Shaping a minibinder for a Trichostrongylus C-type lectin

A phenylalanine sits on a helix beside an open strand edge in a C-type lectin domain-containing protein from Trichostrongylus colubriformis. That patch is the site for a 70-residue minibinder. Nothing here has been tested at the bench: structures and effects on binding all come from a model.

Target sequence: MLKTSLIFLAMVIISAPGSKGAGTYVAYRKRLTWDQARDFCMEHESHLPVIRSEEENNRVYEFAKKAFAHDNPHFFWIGLRRSGSSWKWVDDSVPTYTKWALNQPDNYRNNENCVHMFLKNADRHWNDHPCNFKSFFVCQNYA

Starting binder: MKDEYFPIDLVTEDGDPVRVEIYEIEEIEEGVYSLIAKVTYKGEEYFILTVSDKEGDLMQELLEAIAKIV

Predicted starting complex, target first:
């Protein structure tokens, strides 16, 4: 049944203003440092995930779990980074919702300024981690 | 993930094939719908999640996301 249609992909899409989509995410099966992943997302009109609610956190987690199932990584980057004495999302907003894992953030050796989300053990919880570690990541398209 | 979906084959204006495999379409919360797809283009695989308060918008959002990748 569904093998019948070749759907023409229009390269110019005109959407009505005010589309009510909640968001679009793309998972990339490549390992980049936090800064490299941030820059990669920006090159694709997107950003590392910004998470403002438990529902959004679960949504991103479940998607990443499925998208990376074959590779089975422990974690992936999200768009939170230390800025001075505080945390900031990649859009410069300050987090109001957090999902830190037990005893996190701990800034181990004063060298953990970037944030990833666990896919194993502390599922869907966040941890601060060295920014130069190479990890899988998800990009979130602009609203 | 069940393997009951069929691929959708698209072609870009440049003639490059794009294979789209719908993994799921679900109501994940009351009035909130999601679609997860795997997209294959030039030997690379991309997973895309679209979320909307209108189920009918999910495919358009997916096509728009694909257009930004290809």
């Amino acid at each position: 049944m569904l093998k019948t249609s070749l759907i023409f992909l229009a390269m110019v899409i005109i959407s009505a203003p005010g589309s009510k989509g909640a968001g679009t995410y793309v998972a990339y099966r490549k390992r980049l440092t936090w800064d490299q992943a941030r820059d990669f997302c920006m090159e694709h009109e997107s950003h590392l995930p910004v998470i403002r609610s438990e529902e959004e956190n679960n949504r991103v987690y479940e998607f990443a779990k499925k998208a990376f199932a074959h590779d089975n990584p422990h974690f992936f980057w999200i768009g939170l980074r230390r800025s001075g004495s505080s945390w900031k999302w990649v859009d410069d907003s300050v987090p109001t919702y957090t999902k830190w894992a037990l005893n996190q953030p701990d800034n181990y050796r004063n060298n953990e300024n970037c944030v990833h989300m666990f896919l194993k053990n502390a599922d869907r919880h966040w941890n601060d981690h060295p920014c130069n570690f190479k990890s899988f990541f998800v990009c979130q398209n602009y609203a | 993930m069940k393997d009951e979906y069929f691929p959708i084959d698209l072609v870009t204006e440049d003639g490059d094939p794009v294979r789209v495999e719908i993994y799921e379409i679900e109501e994940i919360e009351e009035g909130v719908y999601s679609l997860i797809a795997k997209v294959t283009y030039k030997g690379e695989e991309y997973f895309i999640l679209t979320v909307s308060d209108k189920e009918g918008d999910l495919m358009q959002e997916l096509l728009e996301a694909i257009a930004k990748i290809v």

The binder's fourth strand pairs with the target's strand, making backbone hydrogen bonds from Phe47, Leu49 and Val51 to target Ala27, Tyr25 and Gly23, respectively. Binder Ile36, Phe47 and Leu49 gather around that phenylalanine, target Phe63. Changes always refer to the binder, and each candidate is compared with the baseline, the best design so far.

Q: What does Glu29His do? Glu29, on the binder's second strand, lies against target Glu55 and forms a salt bridge with target Arg59.

A: Predicted binding is weaker, so the baseline stands. The histidine only grazes Glu55 and the pose shifts, bringing binder Leu49 against Arg59. A mostly neutral ring cannot replace the negative charge, which probably explains the loss.

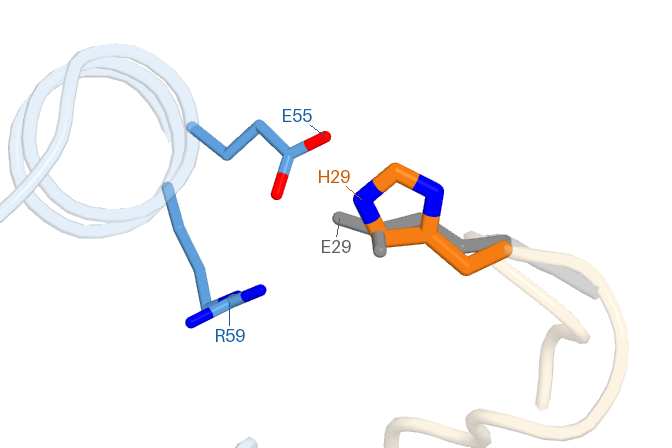
Glu29His near target Glu55 and Arg59, with the old side chain in gray, the new one in orange and target residues in blue. In every panel, a dashed line is a polar contact in that particular model; some don't hold up in repeat predictions, and the text doesn't count them.

Q: How does Val11Lys + Glu64Ile fare? Val11, on the first strand, brushes target Ile7, while Glu64, on the binder's helix, has no lasting target contact.

A: This is a better predicted binder and becomes the baseline. The pose moves, but neither new side chain holds on to the target. The contacts leave the gain unexplained, and neither change can take the credit alone.

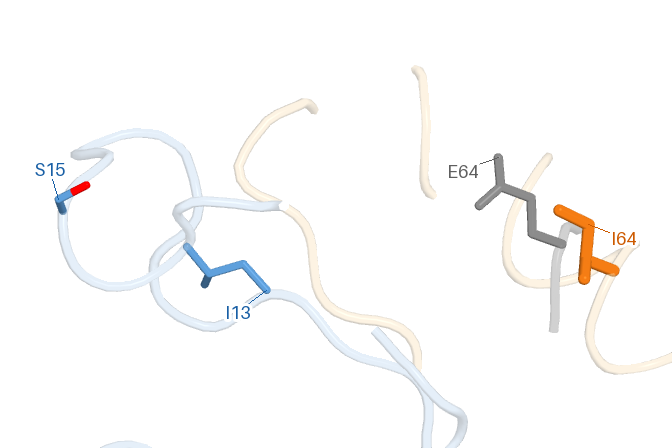
Glu64Ile, shown with target Ile13 and Ser15.

Q: What about Glu29Tyr? In the new baseline, Glu29 still pairs with target Arg59.

A: It is a poorer predicted binder and is dropped. The tyrosine rests against target Glu55 in a shifted pose, without the salt bridge. Packing by a large ring seems not to make up for the missing charge.

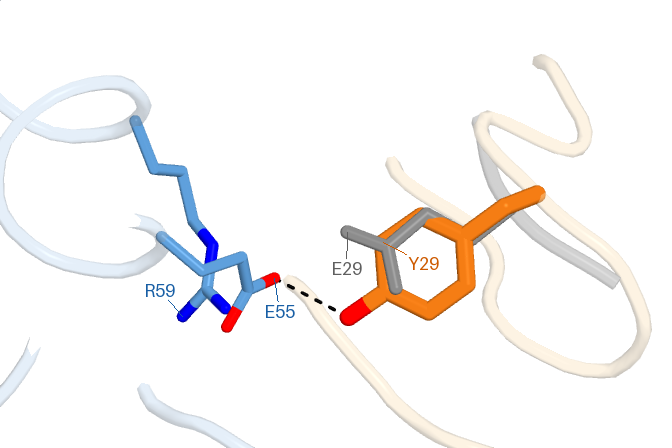
Glu29Tyr beside target Glu55 and Arg59.

Q: What happens with Glu24Phe + Ala65Lys? Glu24, on the second strand, makes a salt bridge with target Lys66, and Ala65, on the helix, lightly touches target Thr24 and Asn141.

A: Predicted binding is far weaker, and both are discarded. The model cannot place the binder reliably, so there are no new contacts to read. Losing the charge pair could be responsible, as could crowding a long lysine into an alanine's space.

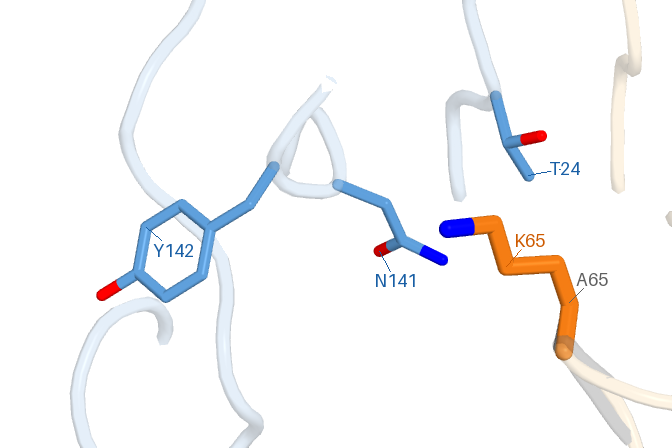
Ala65Lys laid onto the baseline pose, with target Thr24, Asn141 and Tyr142.

Q: Where does Glu29Val + Lys68Asn lead? Glu29 is the partner of target Arg59, and Lys68, on the helix, leans on target Glu45.

A: To a poorer predicted binder, which is set aside. Asn68 stays against target Glu45, Val29 scarcely reaches Glu55, and binder Leu10 picks up target Ile7. The missing Arg59 salt bridge fits the earlier results at position 29, though removing a positive charge beside the target's glutamate may also cost something.

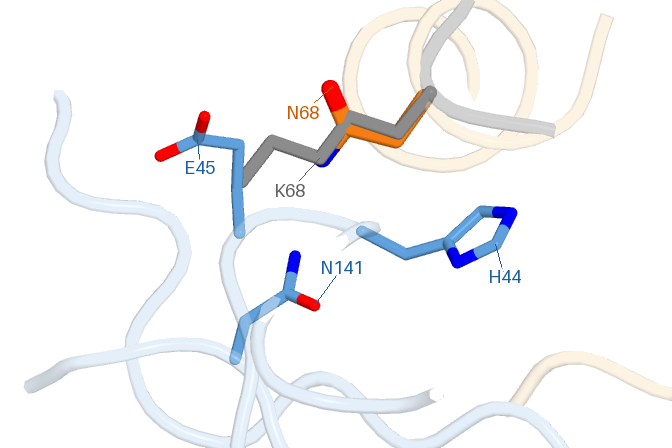
Lys68Asn with target His44, Glu45 and Asn141.

Q: What is the effect of Ile48Met? Ile48 sits in the middle of the pairing strand, against target Val26.

A: Predicted binding is much weaker, and isoleucine stays. Methionine also reaches Val26, so the contacts alone do not account for the drop. Isoleucine branches close to the backbone and favors strands, and a flexible methionine may support this stretch less well.

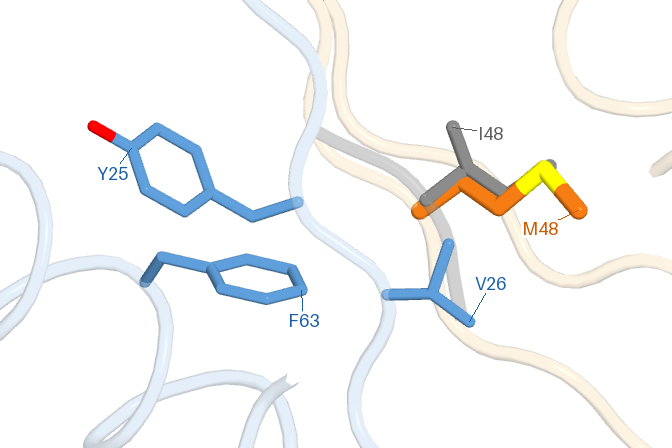
Ile48Met with target Tyr25, Val26 and Phe63.

Q: How does Ile36Glu + Phe47His compare? Ile36, on the third strand, only skims target Phe63 and Lys66 in this baseline. Phe47 bonds to the backbone of target Ala27 and nestles against Phe63 and Ala67.

A: The candidate is a far poorer predicted binder and goes no further. Yet His47 keeps the same partners, Glu36 gains a salt bridge with target Lys66, and binder Lys68 bonds to the backbone of target Glu45. Putting polar groups into the greasy cluster around Phe63 plausibly costs more than these bonds return, although the two changes cannot be separated.

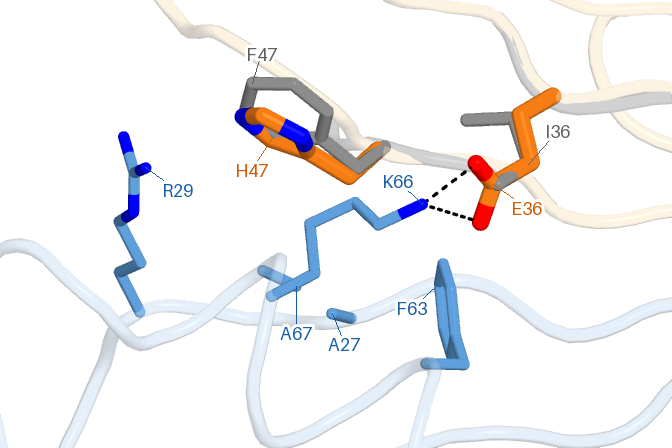
Phe47His and Ile36Glu with target Ala27, Arg29, Phe63, Lys66 and Ala67.

Q: What does Ala65Phe bring? The alanine's methyl group just reaches target Thr24 and Asn141.

A: Predicted binding is far weaker, and the baseline is unchanged. No dependable pose emerges. Both lysine and phenylalanine here have now come with that result, suggesting too little room for a large side chain, charged or not.

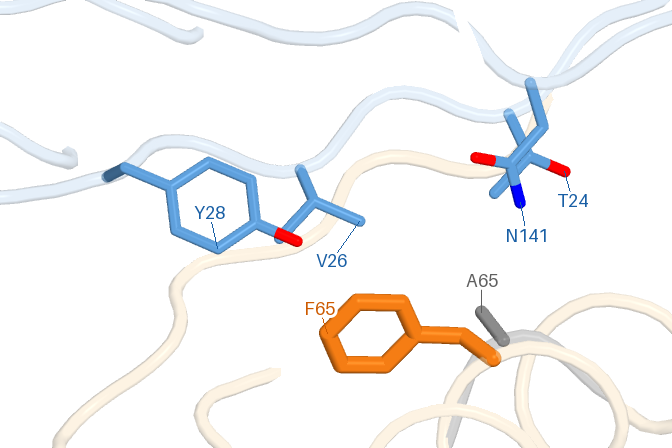
Ala65Phe laid onto the baseline pose, with target Thr24, Val26, Tyr28 and Asn141.

Q: And Tyr46Ile? Tyr46, near the start of the pairing strand, lies against target Tyr28.

A: Predicted binding is stronger, and Ile46 joins the baseline. The isoleucine keeps the Tyr28 contact as the pose adjusts, so an aromatic ring appears unnecessary. A compact, branched side chain may fit more easily and steady the strand.

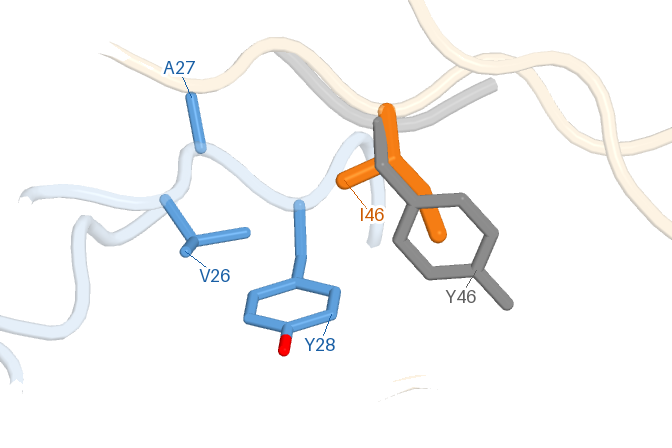
Tyr46Ile with target Val26, Ala27 and Tyr28.

Q: What follows from Ile66Arg? Ile66 is on the binder's helix and has no consistent contact with the target.

A: This is a much poorer predicted binder and is not kept. Its placement on the target becomes uncertain. No lost contact explains that, but the isoleucine may help hold the helix against the binder's own sheet, a job that suits a charged arginine badly.

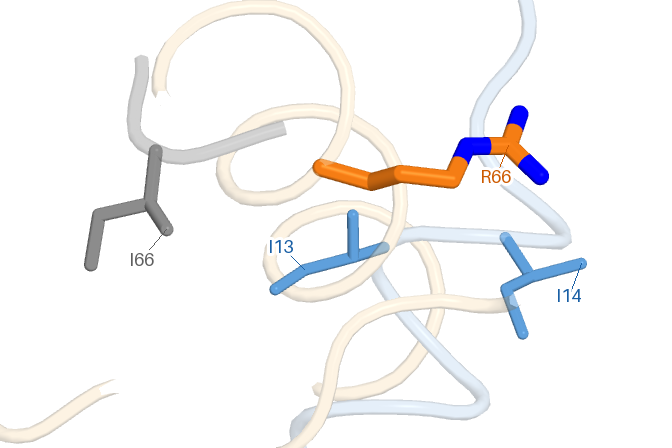
Ile66Arg laid onto the baseline pose, with target Ile13 and Ile14.

Q: What does Glu61Gln do? Glu61, on the helix, makes glancing contact with target Thr24.

A: It gives a better predicted binder and is carried forward. Gln61 forms a hydrogen bond to the backbone of target Gly23, while the pose shifts and binder Thr50 eases off Thr24. An amide can donate a hydrogen bond where a charged carboxylate cannot, and the new bond is a likely source of the gain.

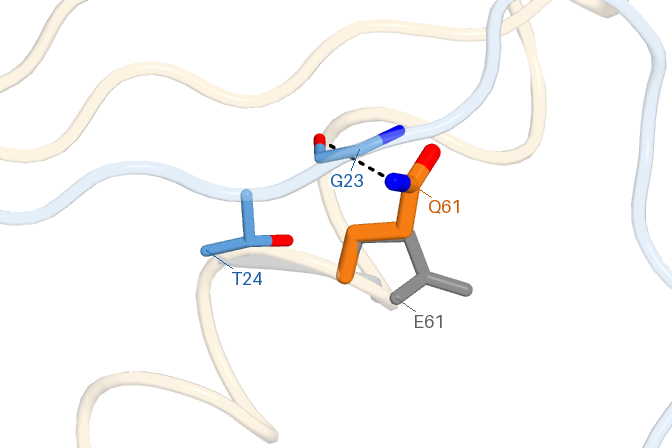
Glu61Gln with target Gly23 and Thr24.

Q: How about Ile8Leu? Ile8, on the first strand, makes no regular contact with the target.

A: Predicted binding is about the same, so Ile8 remains. Leucine also stays clear of the target, as might be expected of so similar a side chain. A hydrogen bond appears between binder Ser52 and target Ser19, without evident benefit.

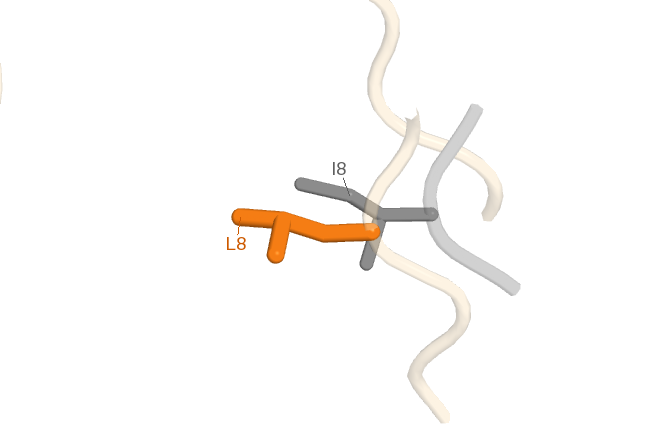
Ile8Leu, with no target residue near enough to draw.

Q: What comes of Asp3Glu? Asp3 is in a loop at the start of the binder, with no stable target contact.

A: The candidate is a comparable predicted binder, and the baseline holds. Glu3 finds no partner either, though binder Glu13 now meets target Lys3. Lengthening an acid away from the interface probably matters little.

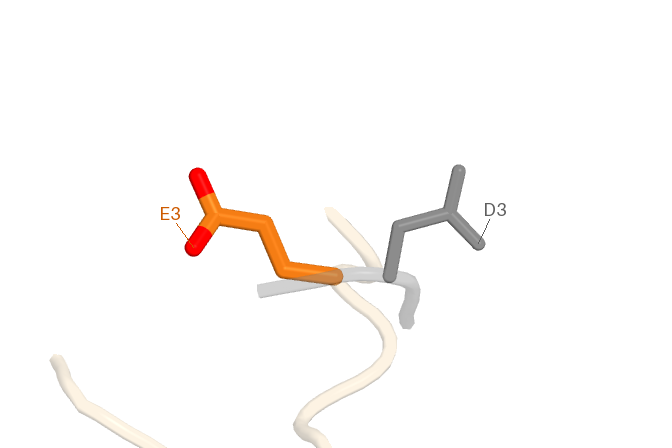
Asp3Glu, with no target residue within drawing range.

Q: What happens with Ile64Glu, which restores the starting residue? Ile64 has no persistent contact with the target.

A: Predicted binding is essentially unchanged, and Ile64 is retained. The glutamate does not engage the target either. At least in this baseline, the earlier gain from Val11Lys + Glu64Ile does not seem to depend on the isoleucine.

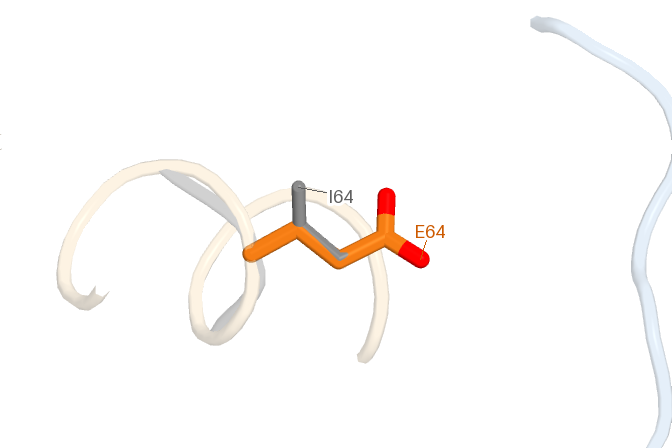
Ile64Glu, with no target residue close enough to show.

Q: How does Thr50Val + Leu63Ala do? Thr50, on the pairing strand, grazes target Gly23 and Thr24, while Leu63, on the helix, has no steady partner on the target.

A: Predicted binding stays level, and neither change is adopted. Val50 makes the same light contacts, and Ala63 meets target Leu9 in a shifted pose. Valine is shaped much like threonine, which may be why the strand tolerates it.

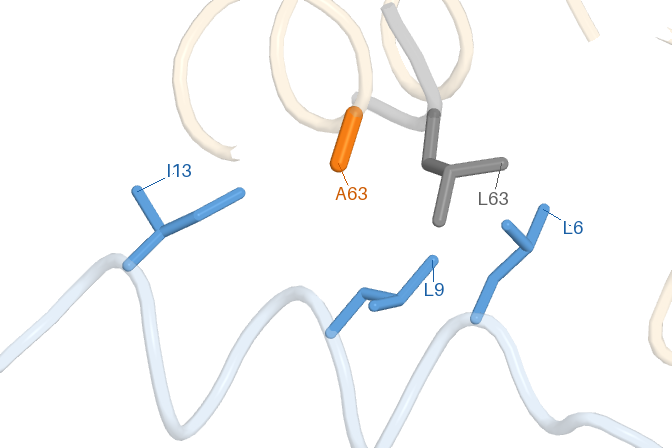
Leu63Ala with target Leu6, Leu9 and Ile13.

Q: What about Lys11Val + Gln60Ser? Lys11 has no lasting target contact, and Gln60, on the helix, brushes target Ile13.

A: It is a similar predicted binder, so the baseline stays. Val11 remains clear of the target, binder Ser60 and Ile64 settle against target Ile14, and binder Glu13 meets target Lys3. These contacts near the start of the target chain seem to add little. Lys11 also looks dispensable, though the serine could mask an effect, so the original gain remains unexplained.

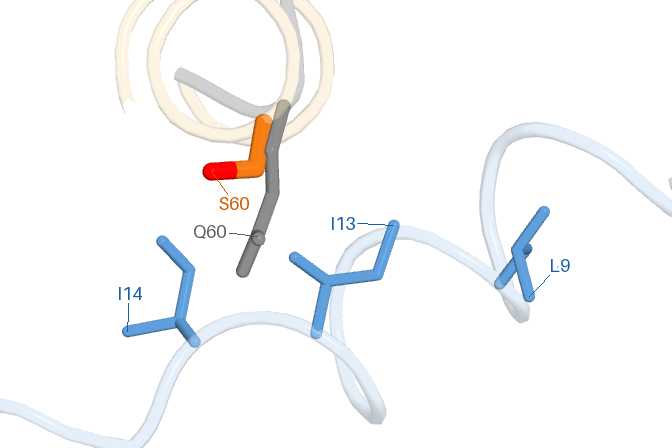
Gln60Ser with target Leu9, Ile13 and Ile14.

The best design overall carries Val11Lys + Tyr46Ile + Glu61Gln + Glu64Ile. It is a far better predicted binder than the start, and its interface is modelled with confidence.

Final binder: MKDEYFPIDLKTEDGDPVRVEIYEIEEIEEGVYSLIAKVTYKGEEIFILTVSDKEGDLMQQLLIAIAKIV

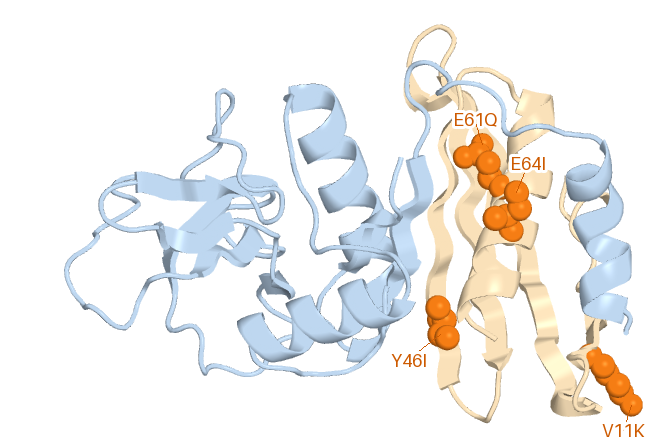
The whole final complex, with the target in pale blue, the binder in pale orange and side chains that differ from the start as orange spheres.

For this target, the predictions favor a binder strand that pairs with target Gly23, Tyr25 and Ala27 through Val51, Leu49 and Phe47. Along it, branched isoleucines do well at 46, against target Tyr28, and at 48, against target Val26, which binder Ile69 also touches. Around target Phe63, they favor keeping binder Ile36, Phe47 and Leu49 nonpolar.

At the rim, they favor an acid at binder position 29 for target Arg59 and a neutral amide at 61 for the target's Gly23 backbone. Binder Glu24 and Glu26 also pair with target Lys66, and binder Glu45 with target Arg29, though none of these was changed on its own.

The predictions argue against losing the charge at binder position 29, methionine at 48, polar residues at 36 and 47 together, bulk at 65 and arginine at 66. Extra contacts with the start of the target chain bring no clear predicted gain.